Designing a minibinder against a Hymenobacter lipocalin-like protein

The chemical problem at this site was one of mixed polarity. On this lipocalin-like domain-containing protein from Hymenobacter, greasy side chains sit among hydroxyls, amides and loop backbone. Covering nonpolar surface generally helps a binder, while burying a polar group without a hydrogen-bond partner carries a cost. All structures and outcomes here are model predictions, plausible but untested by experiment.

Target sequence: MFPHRLPATCLAAVLLLSTLGCSKKADSPPPAMAALEGSWNPTQSVATTYNNAGVQIDQQTYNNPPGNTNYTTFTSTTMQLFTSGGVGVTGPQPYTRLGNTLTFEPSNPLPPYTIRQLTATELTLFQVVPGSFQNGHTDYETHYTRR

Starting binder, 86 residues: MDEVVYIVKVKRKSDGKEVEVKVYKSEVEQTNDLAEFIADKIIKKSPDFEENKKSIYLSAIEQLFMGGSPEEYLDSDYTIRIYIQQ

Predicted complex (target, then binder):
């Protein structure tokens, strides 16, 4: 039965686009196995501090103990930080993802994140945080496992 | 039931002045934005730390919680520590 697939280009194109959209949605979630969405436990953070001349002046590594940690939850549109007991440290923070860059609303003081690793079980986020009064910066690299 | 869960200390490097706030379990359970609650407590306890510094405290508190509670955030002008009692 092909009344909806007649060579009439406008009608067939509309129907084909509808079916192709549904088919592509079903067949091609290539980032689904490496989805950002979900909850993530931090496992390690590395903070590297630079002065205004761009010289590294400090580096601190913190290794999270296994078990009950604070965690970060991503939805498709928000990021939210929780205590280990599930209490919001932040409210939901809207973000936009473009490739490996996560950006927040202009009113949010959080600098953008760069996704440096994203697998089914592992996430690495990188962020450059400007210094408050010296024009230097601190680079944060945080490693996570999926909760 | 109303136990201290977090102790937050903010020290201004220029003069060594320090603010300490305690965060109680009942307060944690009643907030949807713990970092803002803590920052507001710091400002209320020490008005000379001025409200225009709130974004600095928020950023530090969020970084400390995000990294799984590093015990110290160092800035050029401030030292901020969160002690987690859980």
């Amino acid at each position: 039965m092909f009344p909806h697939r007649l060579p009439a280009t406008c009608l067939a194109a509309v129907l084909l686009l509808s079916t192709l959209g549904c088919s592509k949605k079903a067949d091609s979630p290539p980032p689904a196995m490496a989805a950002l969405e979900g909850s993530w436990n931090p496992t390690q953070s590395v903070a590297t501090t630079y002065n205004n001349a761009g010289v590294q002046i400090d580096q601190q590594t913190y290794n999270n103990p296994p078990g009950n940690t604070n965690y970060t939850t991503f939805t498709s549109t928000t990021m939210q930080l929780f205590t280990s007991g599930g209490v919001g440290v932040t409210g939901p923070q809207p973000y936009t993802r473009l490739g490996n860059t996560l950006t927040f609303e202009p009113s949010n003081p959080l600098p953008p994140y760069t996704i440096r690793q994203l697998t089914a079980t592992e996430l690495t986020l990188f962020q450059v945080v400007p210094g408050s009064f010296q024009n230097g910066h601190t680079d944060y690299e945080t490693h996570y496992t999926r909760r | 039931m109303d136990e201290v869960v977090y102790i937050v200390k903010v020290k201004r490097k220029s003069d060594g002045k320090e603010v300490e706030v305690k965060v109680y379990k009942s307060e944690v359970e009643q907030t949807n934005d713990l970092a803002e609650f803590i920052a507001d407590k710091i400002i209320k306890k020490s008005p000379d730390f001025e409200e225009n510094k709130k974004s600095i405290y928020l950023s530090a508190i969020e970084q400390l919680f995000m990294g799984g509670s590093p015990e110290e955030y160092l800035d050029s002008d401030y030292t901020i520590r969160i002690y987690i009692q859980q």

At the start, the binder's Leu34 and Ala35, in helix 2, made backbone hydrogen bonds to the target loop around Val89, while helix 3 reached toward the target's strands. Each trial mutated the best binder so far, called the template, and was compared with it.

1. A35E with K53R ranked worse than the template. Glu35 kept the backbone hydrogen bond to target Val89, but its packing moved from that valine to Thr90. Binder Arg53, in a loop, and Tyr73 picked up target Phe133 and Tyr140, respectively. A carboxylate may have suited the valine's surroundings less well than a methyl, though the two mutations were not separated.

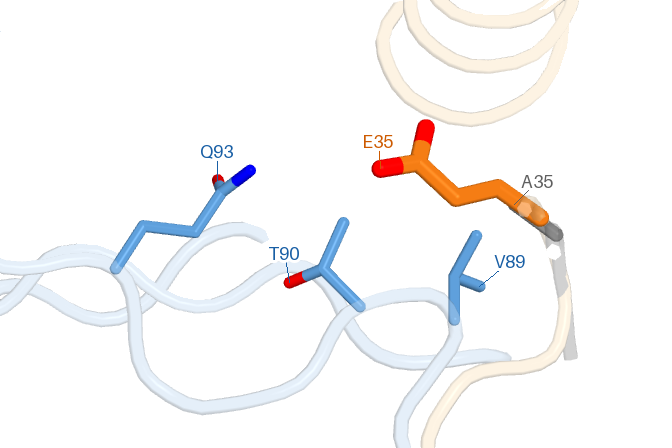
A35E beside target Val89, Thr90 and Gln93, with the old side chain gray, the new one orange and target residues blue. Here and below, any dashes link polar atoms that lie close in one sampled model; a bond that most other predictions lack is treated as absent in the text.

2. With A35G and K53H, computed binding went down. Gly35 retained the backbone bond to target Val89 but had no side chain to pack there, and His53 made no lasting contact. Losing the methyl, along with alanine's preference for helices, may have outweighed new hydrogen bonds from binder Asp33 and Asp77 to target Gly91 and Ser132.

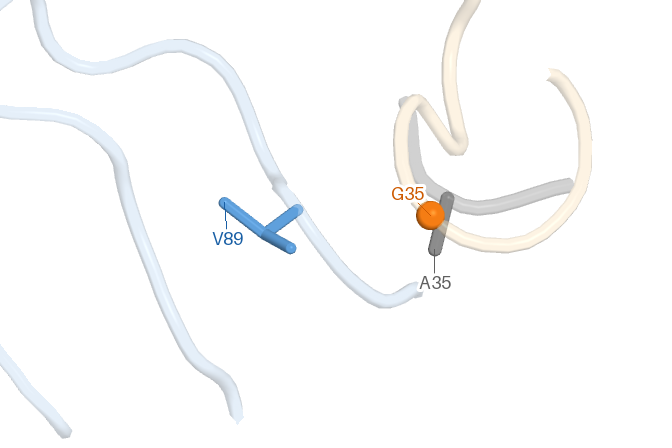
A35G next to target Val89.

3. L34Q plus D77E gave a large predicted loss, and the binder could no longer be placed reliably. Leu34 had packed against target Val89 while its backbone bonded to Gly88 and Val89, whereas the binder's loop residue Asp77 had no stable contact. Replacing leucine with a polar amide was therefore the likelier cause.

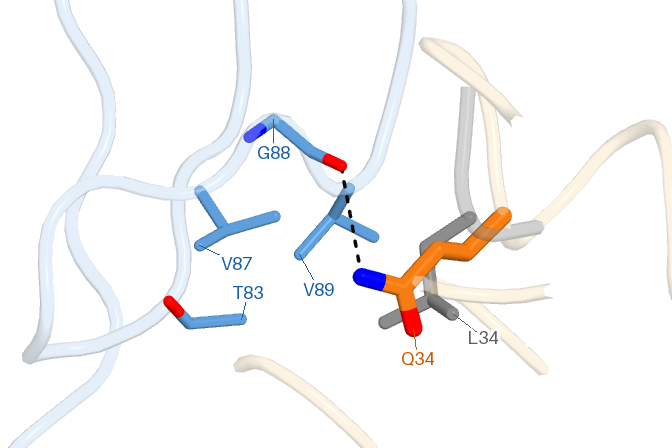
L34Q among target Thr83, Val87, Gly88 and Val89.

4. N32E scored about level with the template and was not kept. Both asparagine and glutamate in this binder loop only grazed target Gly88, Thr90 and Gly91, so the added charge probably had little to interact with.

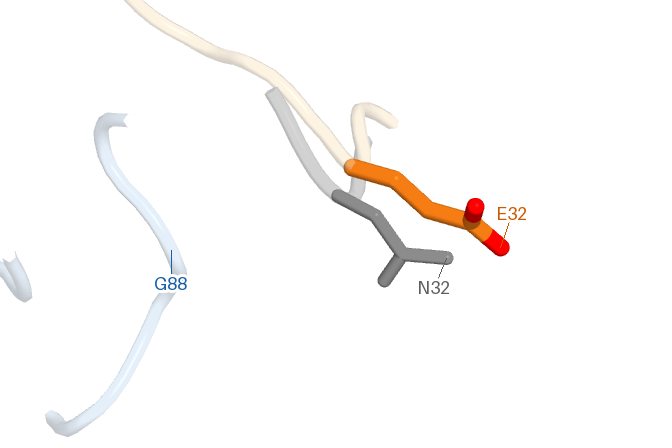
N32E near target Gly88.

5. The combination N32S, E62K, F65M and S76A ranked far worse, leaving the binding mode uncertain. In helix 3, Glu62 had rested on target Thr90 and Phe65 on Val89, while binder Ser76 had touched target Gln134. Reversing a charge or removing the aromatic ring could each have disturbed the fit, but no single mutation could be blamed.

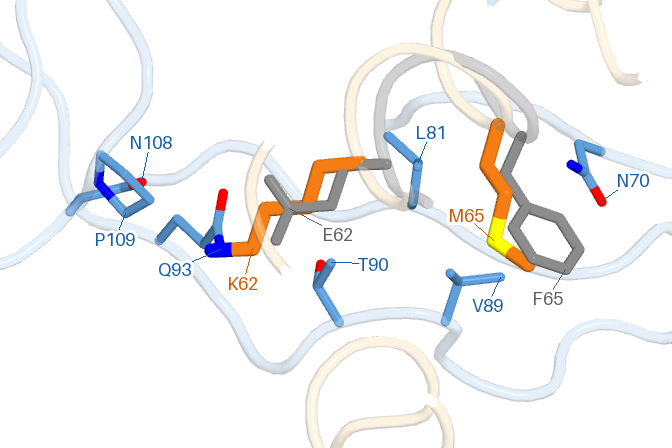
F65M and E62K with target Asn70, Leu81, Val89, Thr90 and Pro109.

6. N32M, D33Y, S59N and Q86M together left computed binding essentially unchanged, and the template stayed. Loop residue Tyr33 extended aspartate's contact with target Thr90 to Gly91 and Pro92. Met32 only brushed target Gly88, Asn59 skimmed Leu110 and Val129, and Met86 found no partner. The broader contact brought no net benefit in this combination.

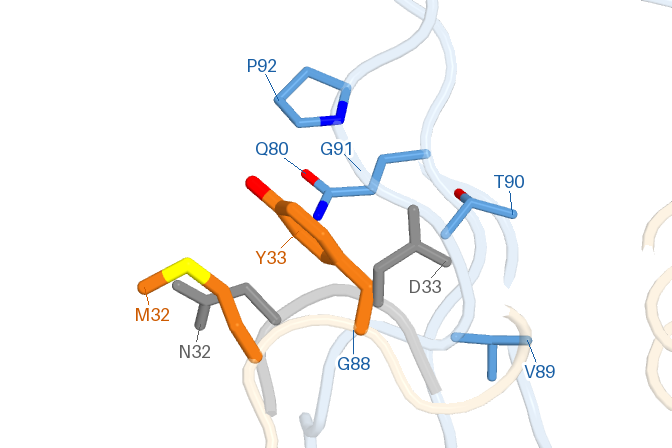
D33Y and N32M along target Gly88, Val89, Thr90, Gly91 and Pro92.

7. A variant carrying N32H, A35Y, Q63E and S76L was far inferior by the score, with no dependable docked structure. Gln63 in helix 3 had hydrogen-bonded to target Gln127 and packed on Tyr140. Glutamate would add charge and remove a hydrogen-bond donor there, and tyrosine might crowd the space Ala35 had occupied against target Val89. Either explanation was possible.

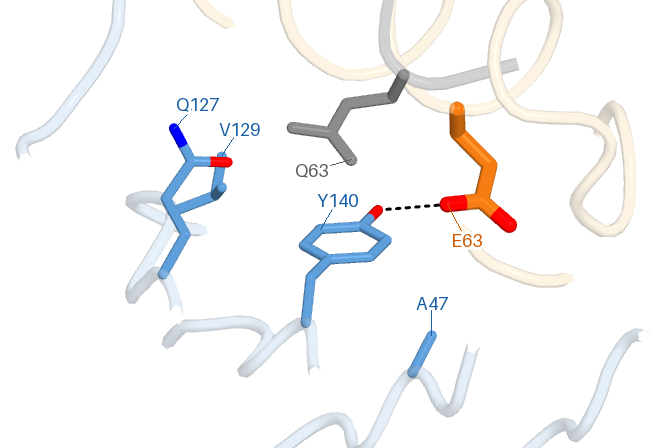
Q63E facing target Ala47, Gln127, Val129 and Tyr140.

8. E62I with P70K ranked better and became the template. Ile62 kept glutamate's contact with target Thr90 and added Leu110, while Lys70 gave up proline's faint touch on target Tyr62. Exchanging a carboxylate for a branched hydrocarbon beside a leucine was the more plausible source of the gain, although it was not tested alone.

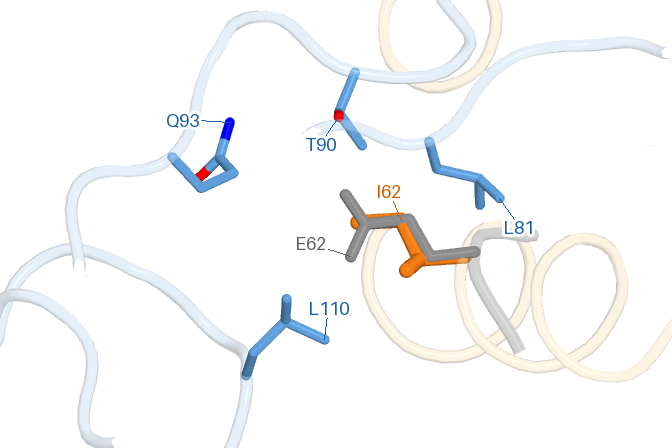
E62I amid target Leu81, Thr90, Gln93 and Leu110.

9. M66Q produced a predicted gain and was carried forward. Met66 in helix 3 had packed on target Leu81 and Tyr113, whereas Gln66 hydrogen-bonded to Tyr113 and Tyr144. Binder Glu72 also gained a bond to target Tyr140. As the only mutation, glutamine could take the credit, probably because it offered a similar reach to methionine with an amide able to satisfy tyrosine hydroxyls.

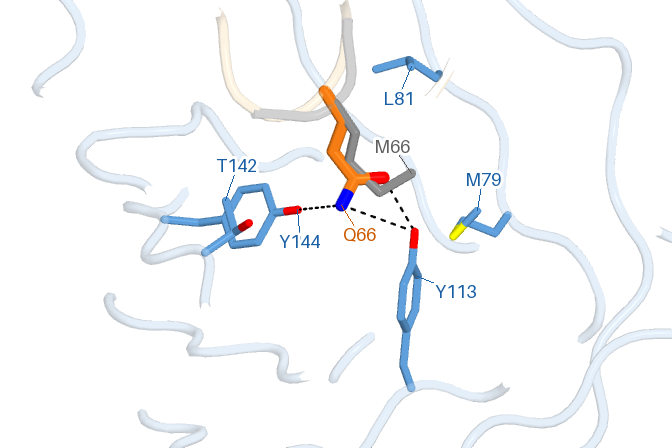
M66Q with target Met79, Leu81, Tyr113, Thr142 and Tyr144.

10. V28L, D33N, G68V and S76D scored above the template, and all were retained. Leu28 in helix 1 and Asn33 kept their predecessors' contacts with target Val87 and Thr90. Where Gly68 had skirted target Tyr62 and Asn64, valine packed on the strand residues Ser45 and Thr142. Asp76 traded serine's packing on target Asn135 for glancing contact with Ser132 and Gln134. Val68 may have filled empty space, but the binder also shifted, bringing its Lys70 onto target Tyr62, so the credit could not be assigned.

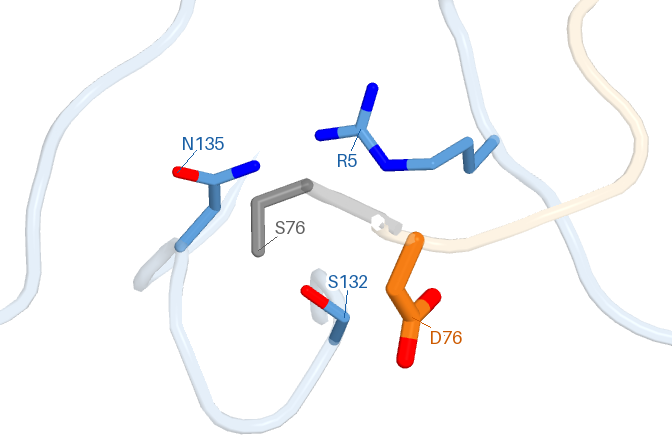
S76D near target Arg5, Ser132 and Asn135.

11. I62F and F65H sent computed binding sharply down. Phe62 moved from target Thr90 onto Met79, Leu81 and Leu110, and His65 added Leu81 while still engaging Asn70 and Val89. Despite these and other new helix 3 contacts, the shifted binder lost Leu28's packing on target Val87 and Leu34's backbone bonds to Gly88 and Val89. The larger ring at 62 may have levered the binder away from that loop.

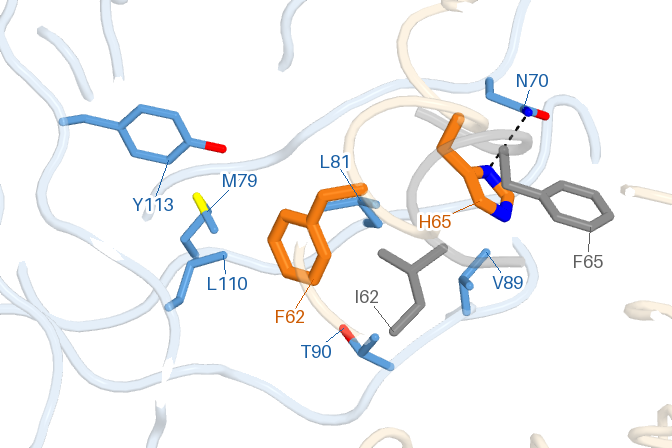
F65H and I62F among target Asn70, Met79, Leu81, Val89, Thr90 and Leu110.

12. A35Q with S69R scored below the template. Gln35 preserved both the backbone bond and the packing on target Val89, and loop residue Arg69 made only marginal contacts with target Ser45, Ala47 and Tyr140. The binder moved, and its Val68 left target Ser45. Accommodating two longer side chains may have cost something, but the contacts gave no clear explanation.

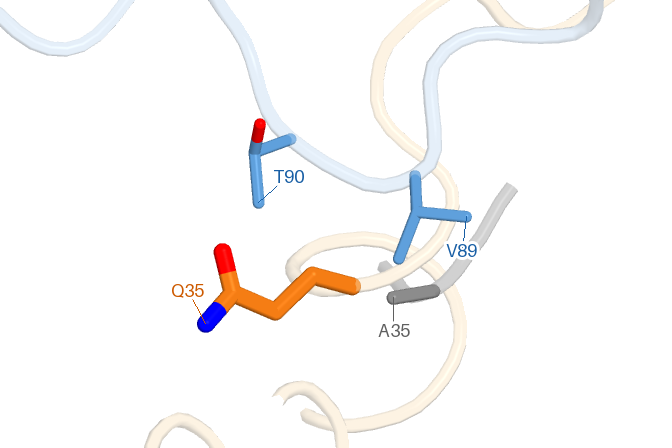
A35Q beside target Val89 and Thr90.

13. For F65W plus Y73R, the result was a predicted loss. Trp65 kept the backbone bond to target Asn70 and spread its packing from Val89 to Asn70 and Thr83. Arg73 reached target Phe133, where tyrosine had no steady partner. However, the binder shifted, breaking Gly67's backbone bond to target Asn64 and Val68's contact with Ser45. The indole may have been too bulky to leave the following loop in place.

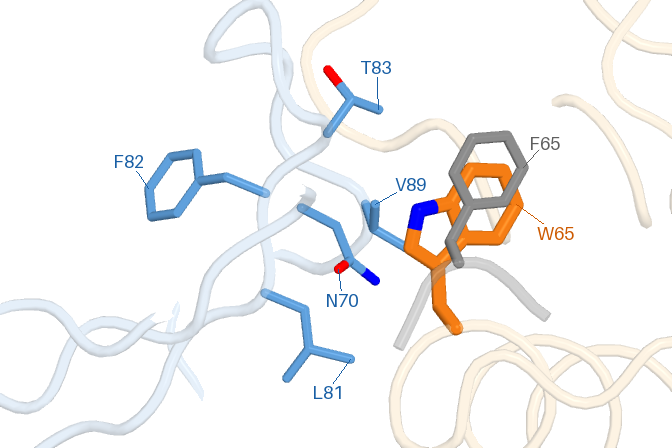
F65W with target Asn70, Leu81, Phe82, Thr83 and Val89.

14. L28M and A35I ranked far worse. In a shifted complex, Met28 barely reached target Val87, which leucine had packed against, and Ile35 kept its backbone bond to Val89 but lost the packing. Isoleucine's branching close to the backbone may have fitted this part of helix 2 poorly, although methionine could also have contributed.

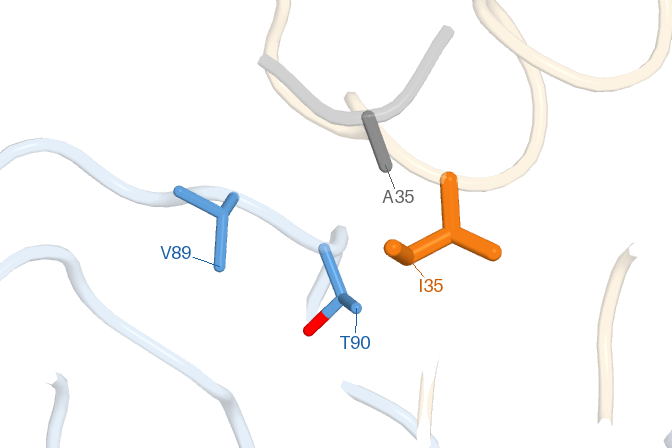
A35I against target Val89 and Thr90.

15. S59L with E72K was superior by the score and replaced the template. Neither old residue had a steady target contact by this stage. With the binder repositioned, Leu59 in helix 3 packed on target Pro109 and Leu110, and loop residue Lys72 hydrogen-bonded to target Tyr140. Covering a nonpolar patch and pairing with a tyrosine hydroxyl could both have helped.

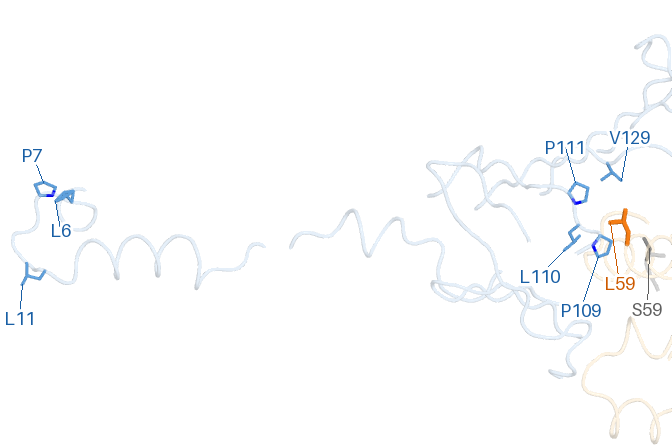
S59L with target Pro109, Leu110, Pro111 and Val129.

16. T31N and N32L scored far below the template and yielded no trustworthy binding orientation. The original loop residues had only brushed target Val87, Gly88, Thr90 and Gly91, so lost contacts hardly explained the drop. The pair may instead have altered the binder loop leading into helix 2.

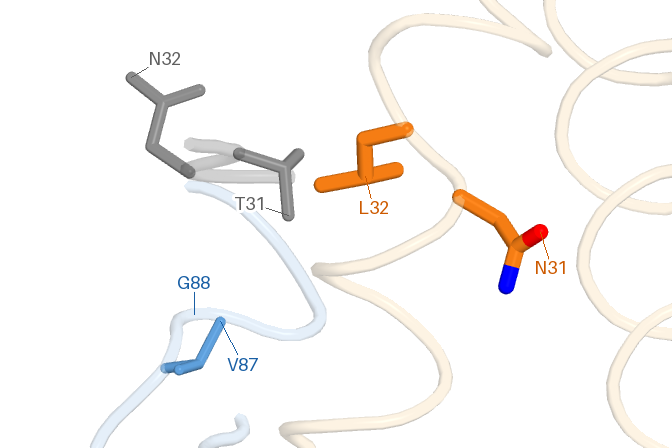
N32L and T31N, overlaid on the template's pose, near target Val87 and Gly88.

17. With K9R and K70P, computed binding went up, and both were kept. Position 9, in the binder's first strand, stayed out of contact, and the restored Pro70 packed on target Tyr62 as lysine had. Binder Ile56 and Leu74 gained packing and a backbone bond, respectively, with target Ser132, while Val68 left Ser45 and settled on Thr142. Proline may have stiffened this version of the loop usefully, though arginine's share was unknown.

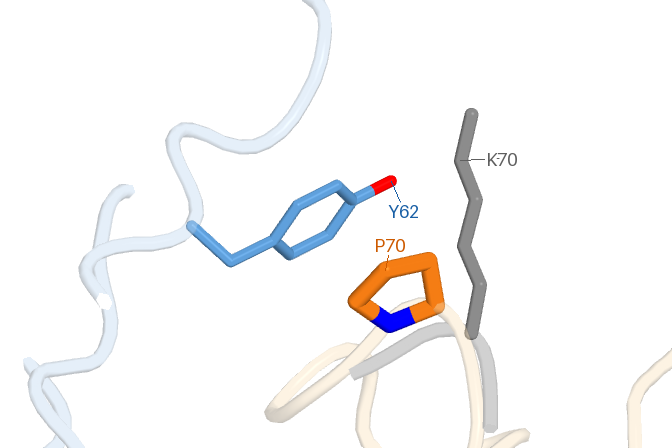
K70P beside target Tyr62.

18. D75N ranked worse and was dropped. Asp75 had only grazed target Phe133, and asparagine was similarly distant from Gly131 and Ser132. Binder Tyr73 gained target Phe133, but Ile56 and Leu74 lost Ser132, and Val68 lost Thr142. The carboxylate may therefore have mattered indirectly, by shaping the binder's loop.

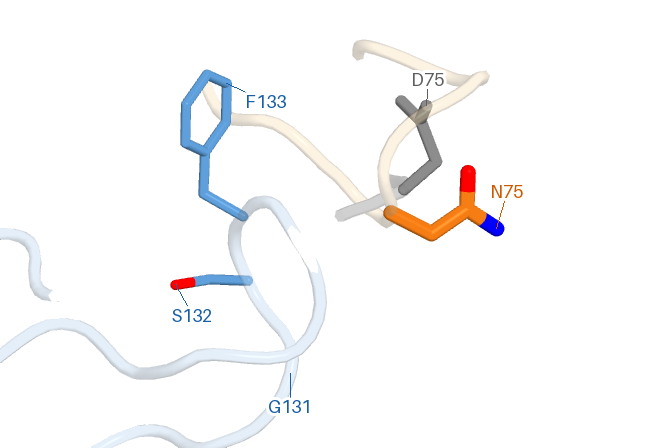
D75N near target Gly131, Ser132 and Phe133.

The best design came from trial 17 and ranked far better than the start, with a confidently predicted interface. It carried K9R, V28L, D33N, S59L, E62I, M66Q, G68V, E72K and S76D.

Final binder: MDEVVYIVRVKRKSDGKEVEVKVYKSELEQTNNLAEFIADKIIKKSPDFEENKKSIYLLAIIQLFQGVSPEKYLDDDYTIRIYIQQ

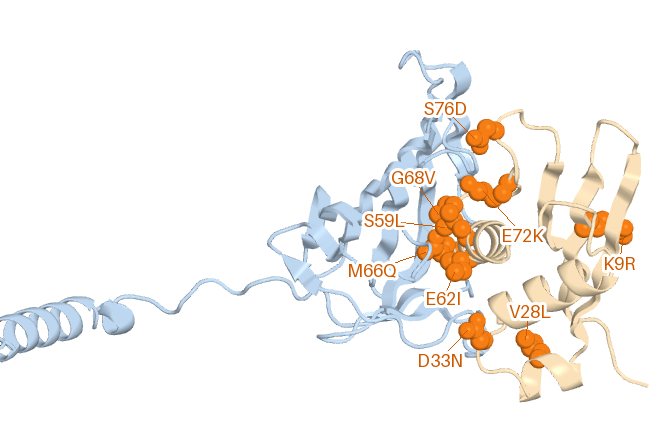
The whole final complex, with the target pale blue, the binder pale orange and side chains that differ from the start as orange spheres.

On the target loop spanning Val87 to Thr90, the predictions favored backbone hydrogen bonds from binder Leu34 and Ala35, surrounded by nonpolar packing from Leu28, Leu34, Ile62 and Phe65. Alanine looked best at 35, since every variant replacing it fared worse, though always alongside other mutations. The target's Pro109 and Leu110 suited an aliphatic side chain such as binder Leu59.

On the target's strands, the predictions favored polar partners for tyrosines: binder Gln66 for Tyr113, the best-isolated gain, and Lys72 for Tyr140. Compact nonpolar side chains, binder Val68 and Pro70, covered target Tyr140, Thr142 and Tyr62. The target loop from Gly131 to Asn135 was held by binder Ile56, Leu74 and Asp76, the last bonding to its backbone, with aspartate preferred over asparagine at binder position 75.

The changes to avoid, judging mostly from combined mutations, were a polar residue at binder position 34, larger rings at 62 or 65, and altering 31 and 32 together. Extra contacts did not raise predicted binding when they came at the expense of the backbone hydrogen bonds already in place.